# Mutating a helical minibinder against a bacterial DUF1330 protein

The target was a bacterial protein containing DUF1330, a domain of unknown function. Its binding site comprised a largely polar helical surface and neighbouring strands and loops.

Target sequence: MPAYIVFMREKTLDPSELETYWEKVKGTLDGHQLKVLAAYGKHLTLEGPAVEGVVIAEFPTFAEASDWYESPAYQQAAQHRHNGAIYRGLIVEGL

Starting binder, 86 residues: SLKEELAKIVWKQIRKLSRMTQPLRREFVEDEEKAEKIKAIAKLVMKTIGKAIEIEEAKEEDIEKPLKEALAGLIEIEELLKKVAQ

The two are predicted to dock like this:
């Protein structure tokens, strides 16, 4: 069963830190199988507080999504994302 | 190996403590004093990640120093997180 990582950016705090994250995150993908399904495209908030944008990434399994998120390389890059913006993130198993 | 097992333990704690900072960032985004303390915690997390990488790259005989520094960092991060959350 595939799995999806969903990142919703709620509020940008430091755009330069987000730029650093975007540069570093590219290197974290080596050795991981993922497909970016959405990356800050057009969105409409239907219920609850508005968000600035959404990223959705598909992984072959829940374990592989967790492995990427927990990888040393991603965790190092992710500190810049945390400094740069408030996000809500989750992994969900697909059908 | 012992090095690999110790590195796994350190990374597990880094991920746990990093996740604990996220709700505090949201809760205190408008509290300048607490927001500055959270930034200081984030710098310690980054430094501790650096020590975890040093453990992974070091020879087994050379891990004591970066391991002690990583553990000290984890302890300090947890204590600071508790204070901010009060």
């Amino acid at each position: 069963m595939p799995a999806y990582i969903v990142f919703m950016r709620e509020k940008t705090l430091d755009p330069s830190e987000l730029e650093t994250y975007w540069e570093k995150v590219k290197g974290t993908l080596d050795g991981h199988q993922l497909k970016v399904l959405a990356a800050y495209g057009k969105h409409l908030t239907l219920e609850g507080p508005a968000v600035e944008g959404v990223v959705i990434a598909e992984f072959p399994t829940f374990a592989e999504a967790s492995d990427w998120y927990e990888s040393p390389a991603y965790q190092q890059a992710a500190q810049h994302r945390h400094n740069g913006a408030i996000y809500r993130g989750l992994i969900v198993e697909g059908l | 190996s012992l090095k690999e097992e110790l590195a796994k333990i350190v990374w597990k704690q880094i991920r746990k403590l990093s996740r604990m900072t996220q709700p505090l960032r949201r809760e205190f985004v408008e509290d300048e004093e607490k927001a500055e303390k959270i930034k200081a915690i984030a710098k310690l997390v980054m430094k501790t990640i650096g020590k975890a990488i040093e453990i992974e790259e070091a020879k087994e005989e050379d891990i004591e120093k970066p391991l002690k520094e990583a553990l000290a960092g984890l302890i300090e991060i947890e204590e600071l997180l508790k204070k901010v959350a009060q």

The binder's first helix ran from target Pro72 and Glu70, past His82 and Asn83, to Glu10 and Ile86 on the strands. The following loop met target Lys11, and the second helix lay against Gln76 and Gln79. All structures and changes in binding were computed, and none was checked by experiment. Each trial mutated the baseline, the best binder up to that point.

## The two helices around target Gln79 and His82

Trial 1 introduced Arg25Leu in the first helix, and predicted binding was reduced. Arginine had packed against target His82 and hydrogen-bonded to its backbone and to Asn83. Leucine lay against target Leu13 and Ile86 instead, and this nonpolar contact apparently could not replace the polar ones.

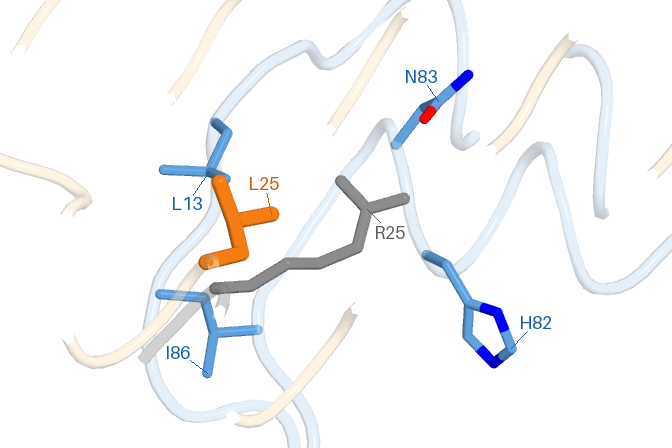
Arg25Leu near target Leu13, His82, Asn83 and Ile86, with the old side chain gray, the new one orange and target residues blue. Only one of the repeated predictions is pictured each time, with dashes for its possible hydrogen bonds; the text counts only contacts that most of the models share.

In trial 2, Met46Glu in the second helix was predicted to strengthen binding greatly. Methionine had rested only on target Gln79. Glutamate packed against Gln76, Gln79 and His80, hydrogen-bonded to His80, and bonded through its backbone to Gln76. A hydrogen-bond acceptor of this length probably suited the polar patch. Glu46 entered the baseline.

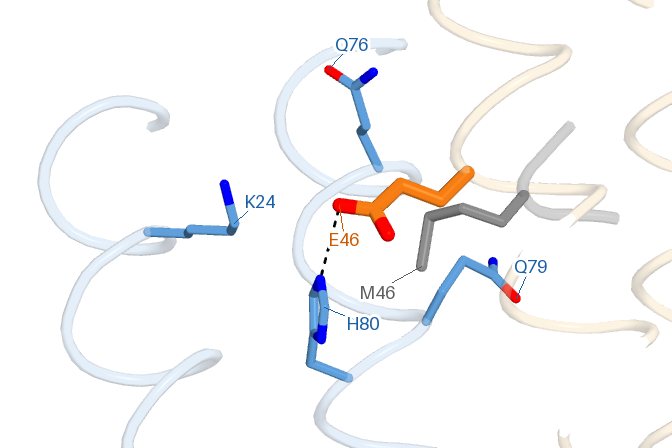
Met46Glu near target Lys24, Gln76, Gln79 and His80.

With Arg25Gln in trial 3, predicted binding fell sharply. The complex could not be modelled reliably, so what became of arginine's contacts with target His82 and Asn83 was unknown.

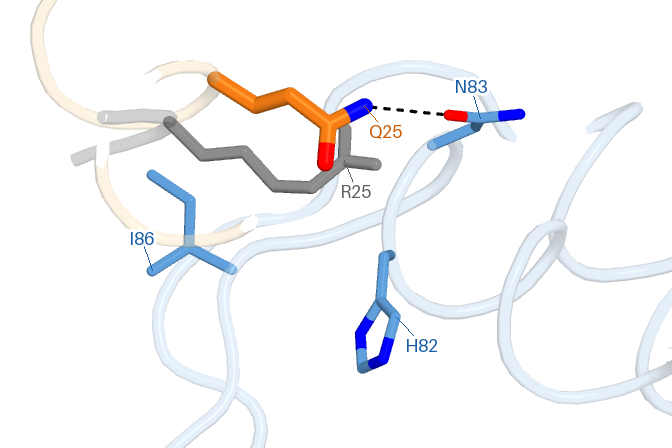
Arg25Gln near target His82, Asn83 and Ile86.

Trial 4, Lys39Phe in the second helix, left predicted binding essentially unchanged. Lysine had formed a salt bridge with target Asp14 and touched Asn83. Phenylalanine gave up the bridge but packed against Leu13 and Asn83, its backbone bonding to the latter, perhaps an even exchange. Lys39 was retained.

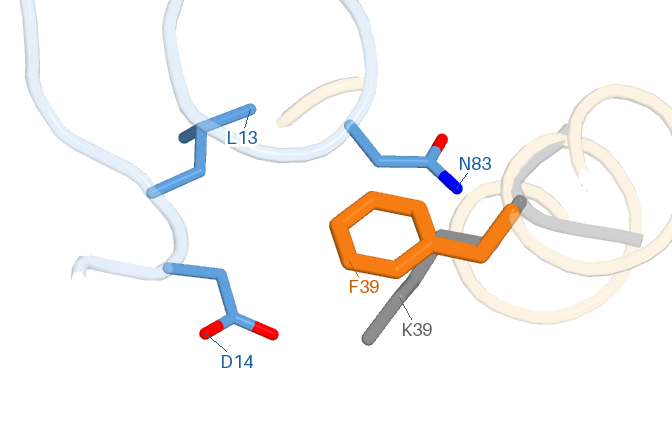
Lys39Phe near target Leu13, Asp14 and Asn83.

Ile38Val, also in the second helix, made no appreciable difference to predicted binding in trial 5 and was not adopted. Either side chain only grazed target Asn83. Binder Arg25 shifted from target His82 to Leu13, Ile86 and the Asn83 backbone, suggesting that it had more than one workable arrangement.

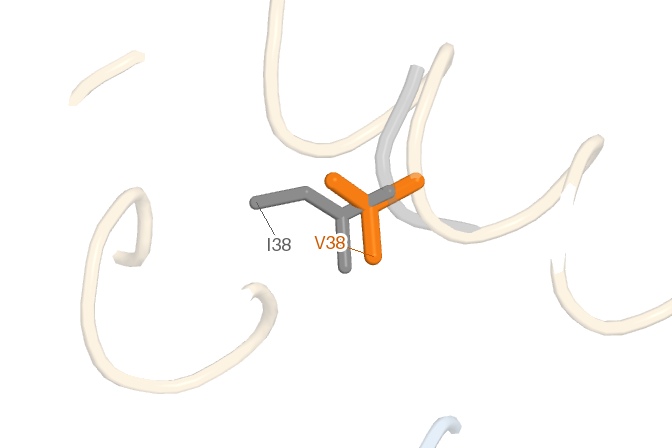
Ile38Val, with no target residue close enough to be drawn.

## The first helix and its adjoining loop

Trial 6 combined Arg25Ala+Val29Ala, and predicted binding was greatly reduced. Arginine had engaged target His82 and Asn83, while the loop valine had touched Leu13. Alanine offers little reach or packing surface, but no dependable model emerged and the mutations' effects could not be separated.

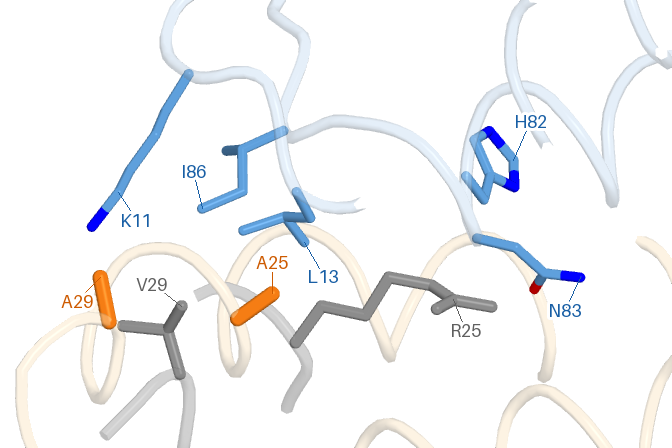
Arg25Ala+Val29Ala near target Lys11, Leu13, His82, Asn83 and Ile86.

In trial 7, Lys16Ile was predicted to strengthen binding. Neither residue made steady contact with the target, so direct interactions did not explain the result. Elsewhere, binder Arg26 gained packing on target Ile86 and the backbone of binder Lys39 bonded to Asn83, hinting at an indirect effect. Ile16 was carried forward.

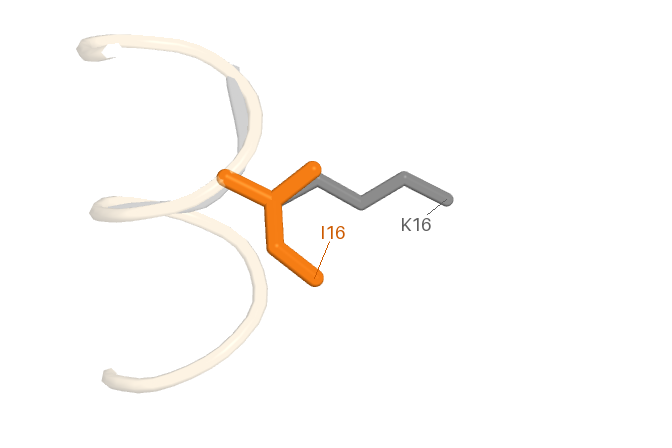
Lys16Ile, with no target residue near enough to be shown.

Arg15Asn, in trial 8, was predicted to weaken binding substantially. Arginine had formed a salt bridge with target Glu70 and a hydrogen bond with Gln75. The shorter, neutral asparagine lost both, although it still touched Gln75 and bonded to the Glu70 backbone. Charge and reach probably both mattered here.

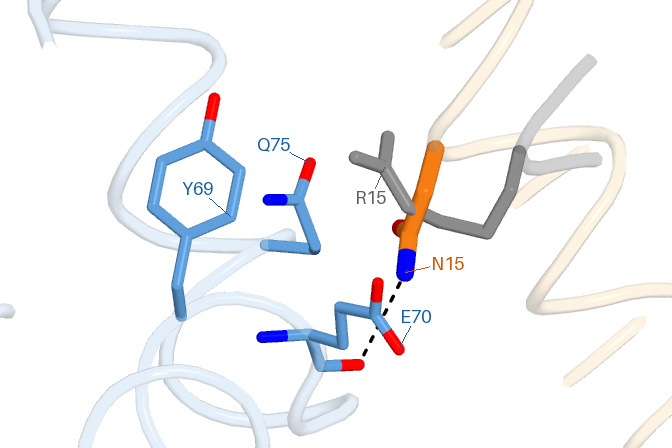
Arg15Asn near target Tyr69, Glu70 and Gln75.

Trial 9 paired Arg25Ile+Lys39Arg and reduced predicted binding. Ile25 kept the packing on target His82, but its side chain could not hydrogen-bond. Arg39 stayed against target Asn83 yet lost the salt bridge to Asp14, despite its positive charge. Either loss could have contributed.

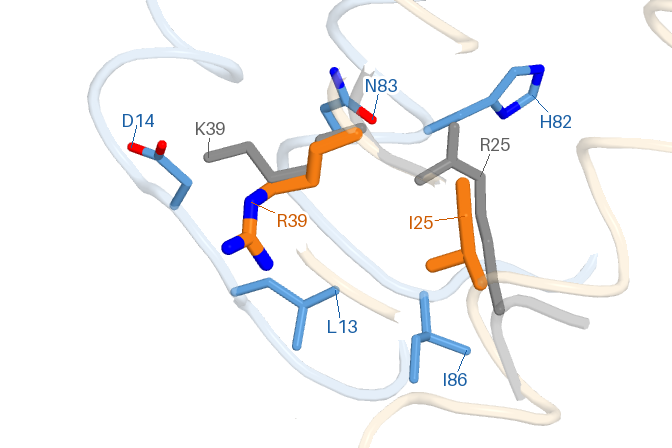
Arg25Ile+Lys39Arg near target Leu13, Asp14, His82, Asn83 and Ile86.

For Arg15His+Arg25Lys in trial 10, predicted binding dropped steeply. His15 lay against target Glu70 and Gln75 without the former salt bridge or hydrogen bond. Lys25 bonded to the backbones of target His82 and Ala85 and packed against His82 and Ile86, but lost Asn83. The losses at position 15 echoed trial 8, although neither mutation was tested alone.

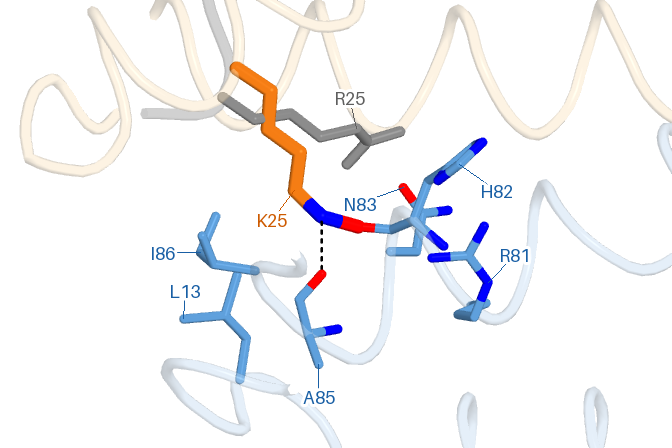
Arg25Lys near target Leu13, Arg81, His82, Asn83, Ala85 and Ile86.

## Contacts along the target's helices and strands

Trial 11 made Arg19Gln+Glu46Leu, and predicted binding was much reduced. In the first helix, Arg19 had formed a salt bridge with target Glu70, whereas glutamine merely brushed Tyr69. Leu46 still packed against target Gln76 and Gln79 but lost His80 and the backbone bond to Gln76. Both positions thus lost polar interactions, and the cost could not be assigned to either.

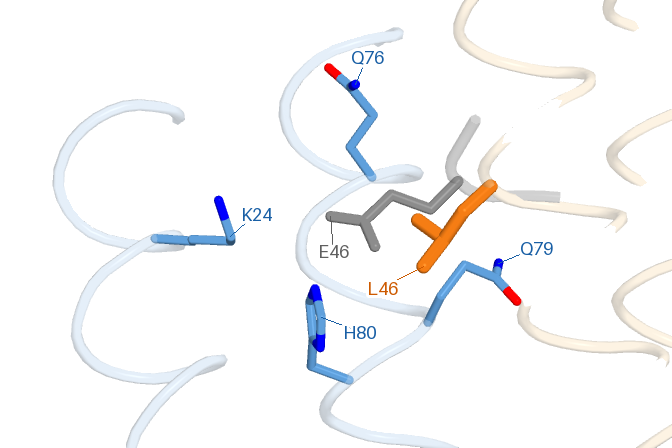
Glu46Leu near target Lys24, Gln76, Gln79 and His80.

In trial 12, Arg26Asn in the first helix was predicted to weaken binding markedly. Arginine had paired with target Glu10, packed against Ile86 and bonded to the Tyr87 backbone. Asparagine made only marginal contact with Ile86. These losses evidently outweighed any relief from removing a positive charge near target Arg88.

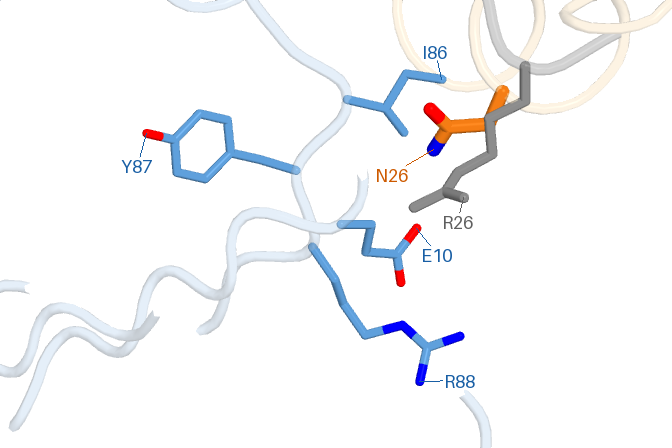
Arg26Asn near target Glu10, Ile86, Tyr87 and Arg88.

Trial 13 placed Ala42Ser+Ala52Tyr in the second helix, and predicted binding was improved. Ser42, like alanine, scarcely reached target Gln79 and Asn83. Tyr52 packed against target Pro72, where alanine had made no steady contact, and binder Arg25 added packing on Leu13 and Ile86. Aromatic rings pack well on proline, making tyrosine a plausible but unproven source of the gain. Both mutations joined the baseline.

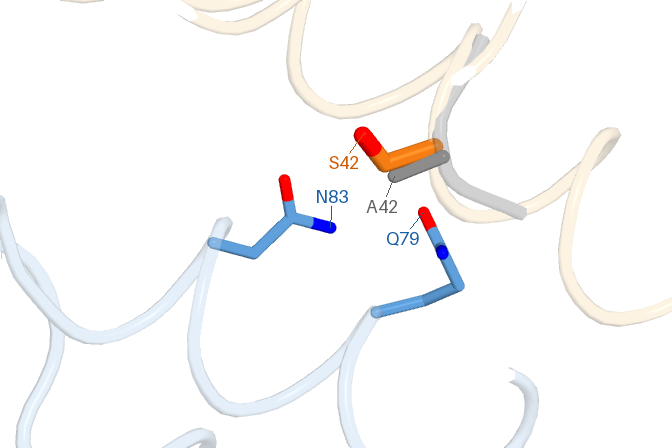
Ala42Ser near target Gln79 and Asn83.

Arg25Asp reduced predicted binding in trial 14. Arginine had by then spanned target Leu13, His82 and Ile86 while hydrogen-bonding to Asn83 and the His82 backbone. Aspartate only skimmed His82 and Ile86, probably because it was too short and its carboxylate could not donate hydrogen bonds.

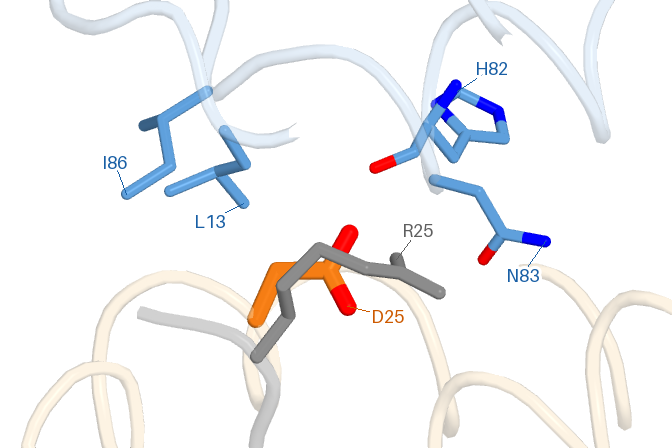
Arg25Asp near target Leu13, His82, Asn83 and Ile86.

In trial 15, Glu30Met+Glu46Asp was predicted to weaken binding. Methionine removed the loop's salt bridge with target Lys11. Asp46 still hydrogen-bonded to target Gln76 and His80 but, being shorter than glutamate, packed only against Gln79. Either the lost charge pair or the lesser packing might have been responsible.

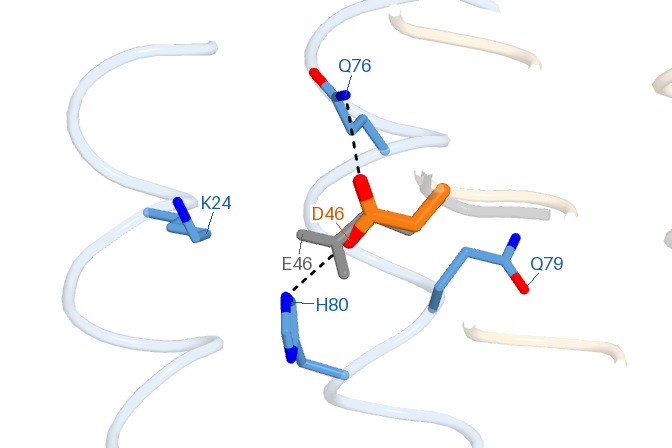
Glu46Asp near target Lys24, Gln76, Gln79 and His80.

Trial 16 tested Arg25Gln+Ile53Lys, and predicted binding declined. Unlike in trial 3, Gln25 could be placed: it kept the His82 backbone bond and packing on target His82 and Ile86, but lost Leu13 and Asn83. In the second helix, Lys53 retained isoleucine's packing on target Pro72 and added a hydrogen bond to Gln76. The binder also lost its Ser18 bond to target Gln79 and its Lys39 bridge to Asp14. The earlier trial pointed to Gln25 as the likelier cause.

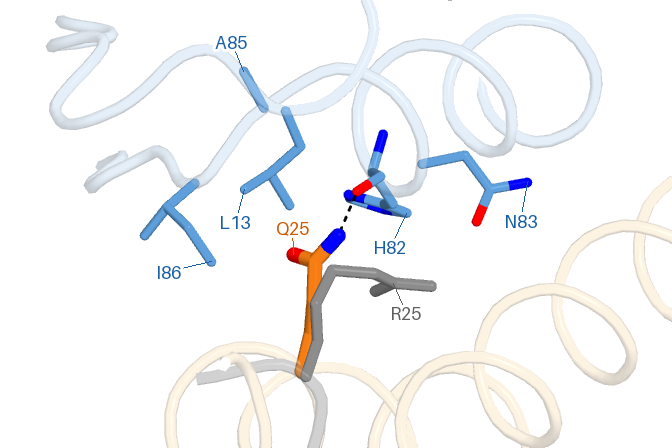
Arg25Gln near target Leu13, His82, Asn83, Ala85 and Ile86.

With Gln22Leu in trial 17, predicted binding stayed about the same. This first-helix glutamine lay at the fringe of target Tyr69 and His82. Leucine packed against His82 without evident benefit, and Gln22 was kept.

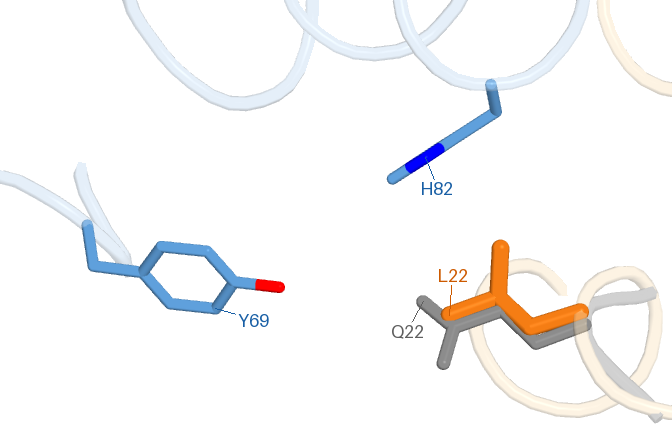
Gln22Leu near target Tyr69 and His82.

## The complete interface

The best design was the one from trial 13, carrying Lys16Ile+Ala42Ser+Met46Glu+Ala52Tyr. Its interface was modelled with confidence, and its predicted binding was greatly improved over the start.

Final binder: SLKEELAKIVWKQIRILSRMTQPLRREFVEDEEKAEKIKAISKLVEKTIGKYIEIEEAKEEDIEKPLKEALAGLIEIEELLKKVAQ

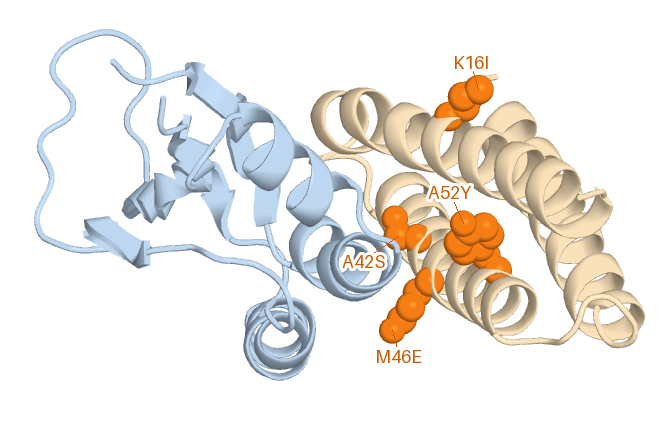
The final complex, with the target pale blue, the binder pale orange and side chains that differ from the start as orange spheres.

The predictions favored long, charged side chains at the binder's main contacts: Arg15 at target Glu70 and Gln75, Arg26 at Glu10 and the Tyr87 backbone, and Glu46 among Gln76, Gln79 and His80. They also favored Arg25, which combined packing with hydrogen bonds around target His82 and Asn83. No design that replaced it matched its baseline.

Support was less direct for the salt bridges from binder Arg19 to target Glu70 and from Glu30 to Lys11, and for Tyr52 joining Trp11, Ile49 and Ile53 around target Pro72, since none was tested in isolation. Ile16 helped without steady target contact, while positions 22, 38 and 39 each tolerated a nonpolar substitution. The predictions argued chiefly against shortening the key charged side chains or trading their polar interactions for nonpolar packing alone.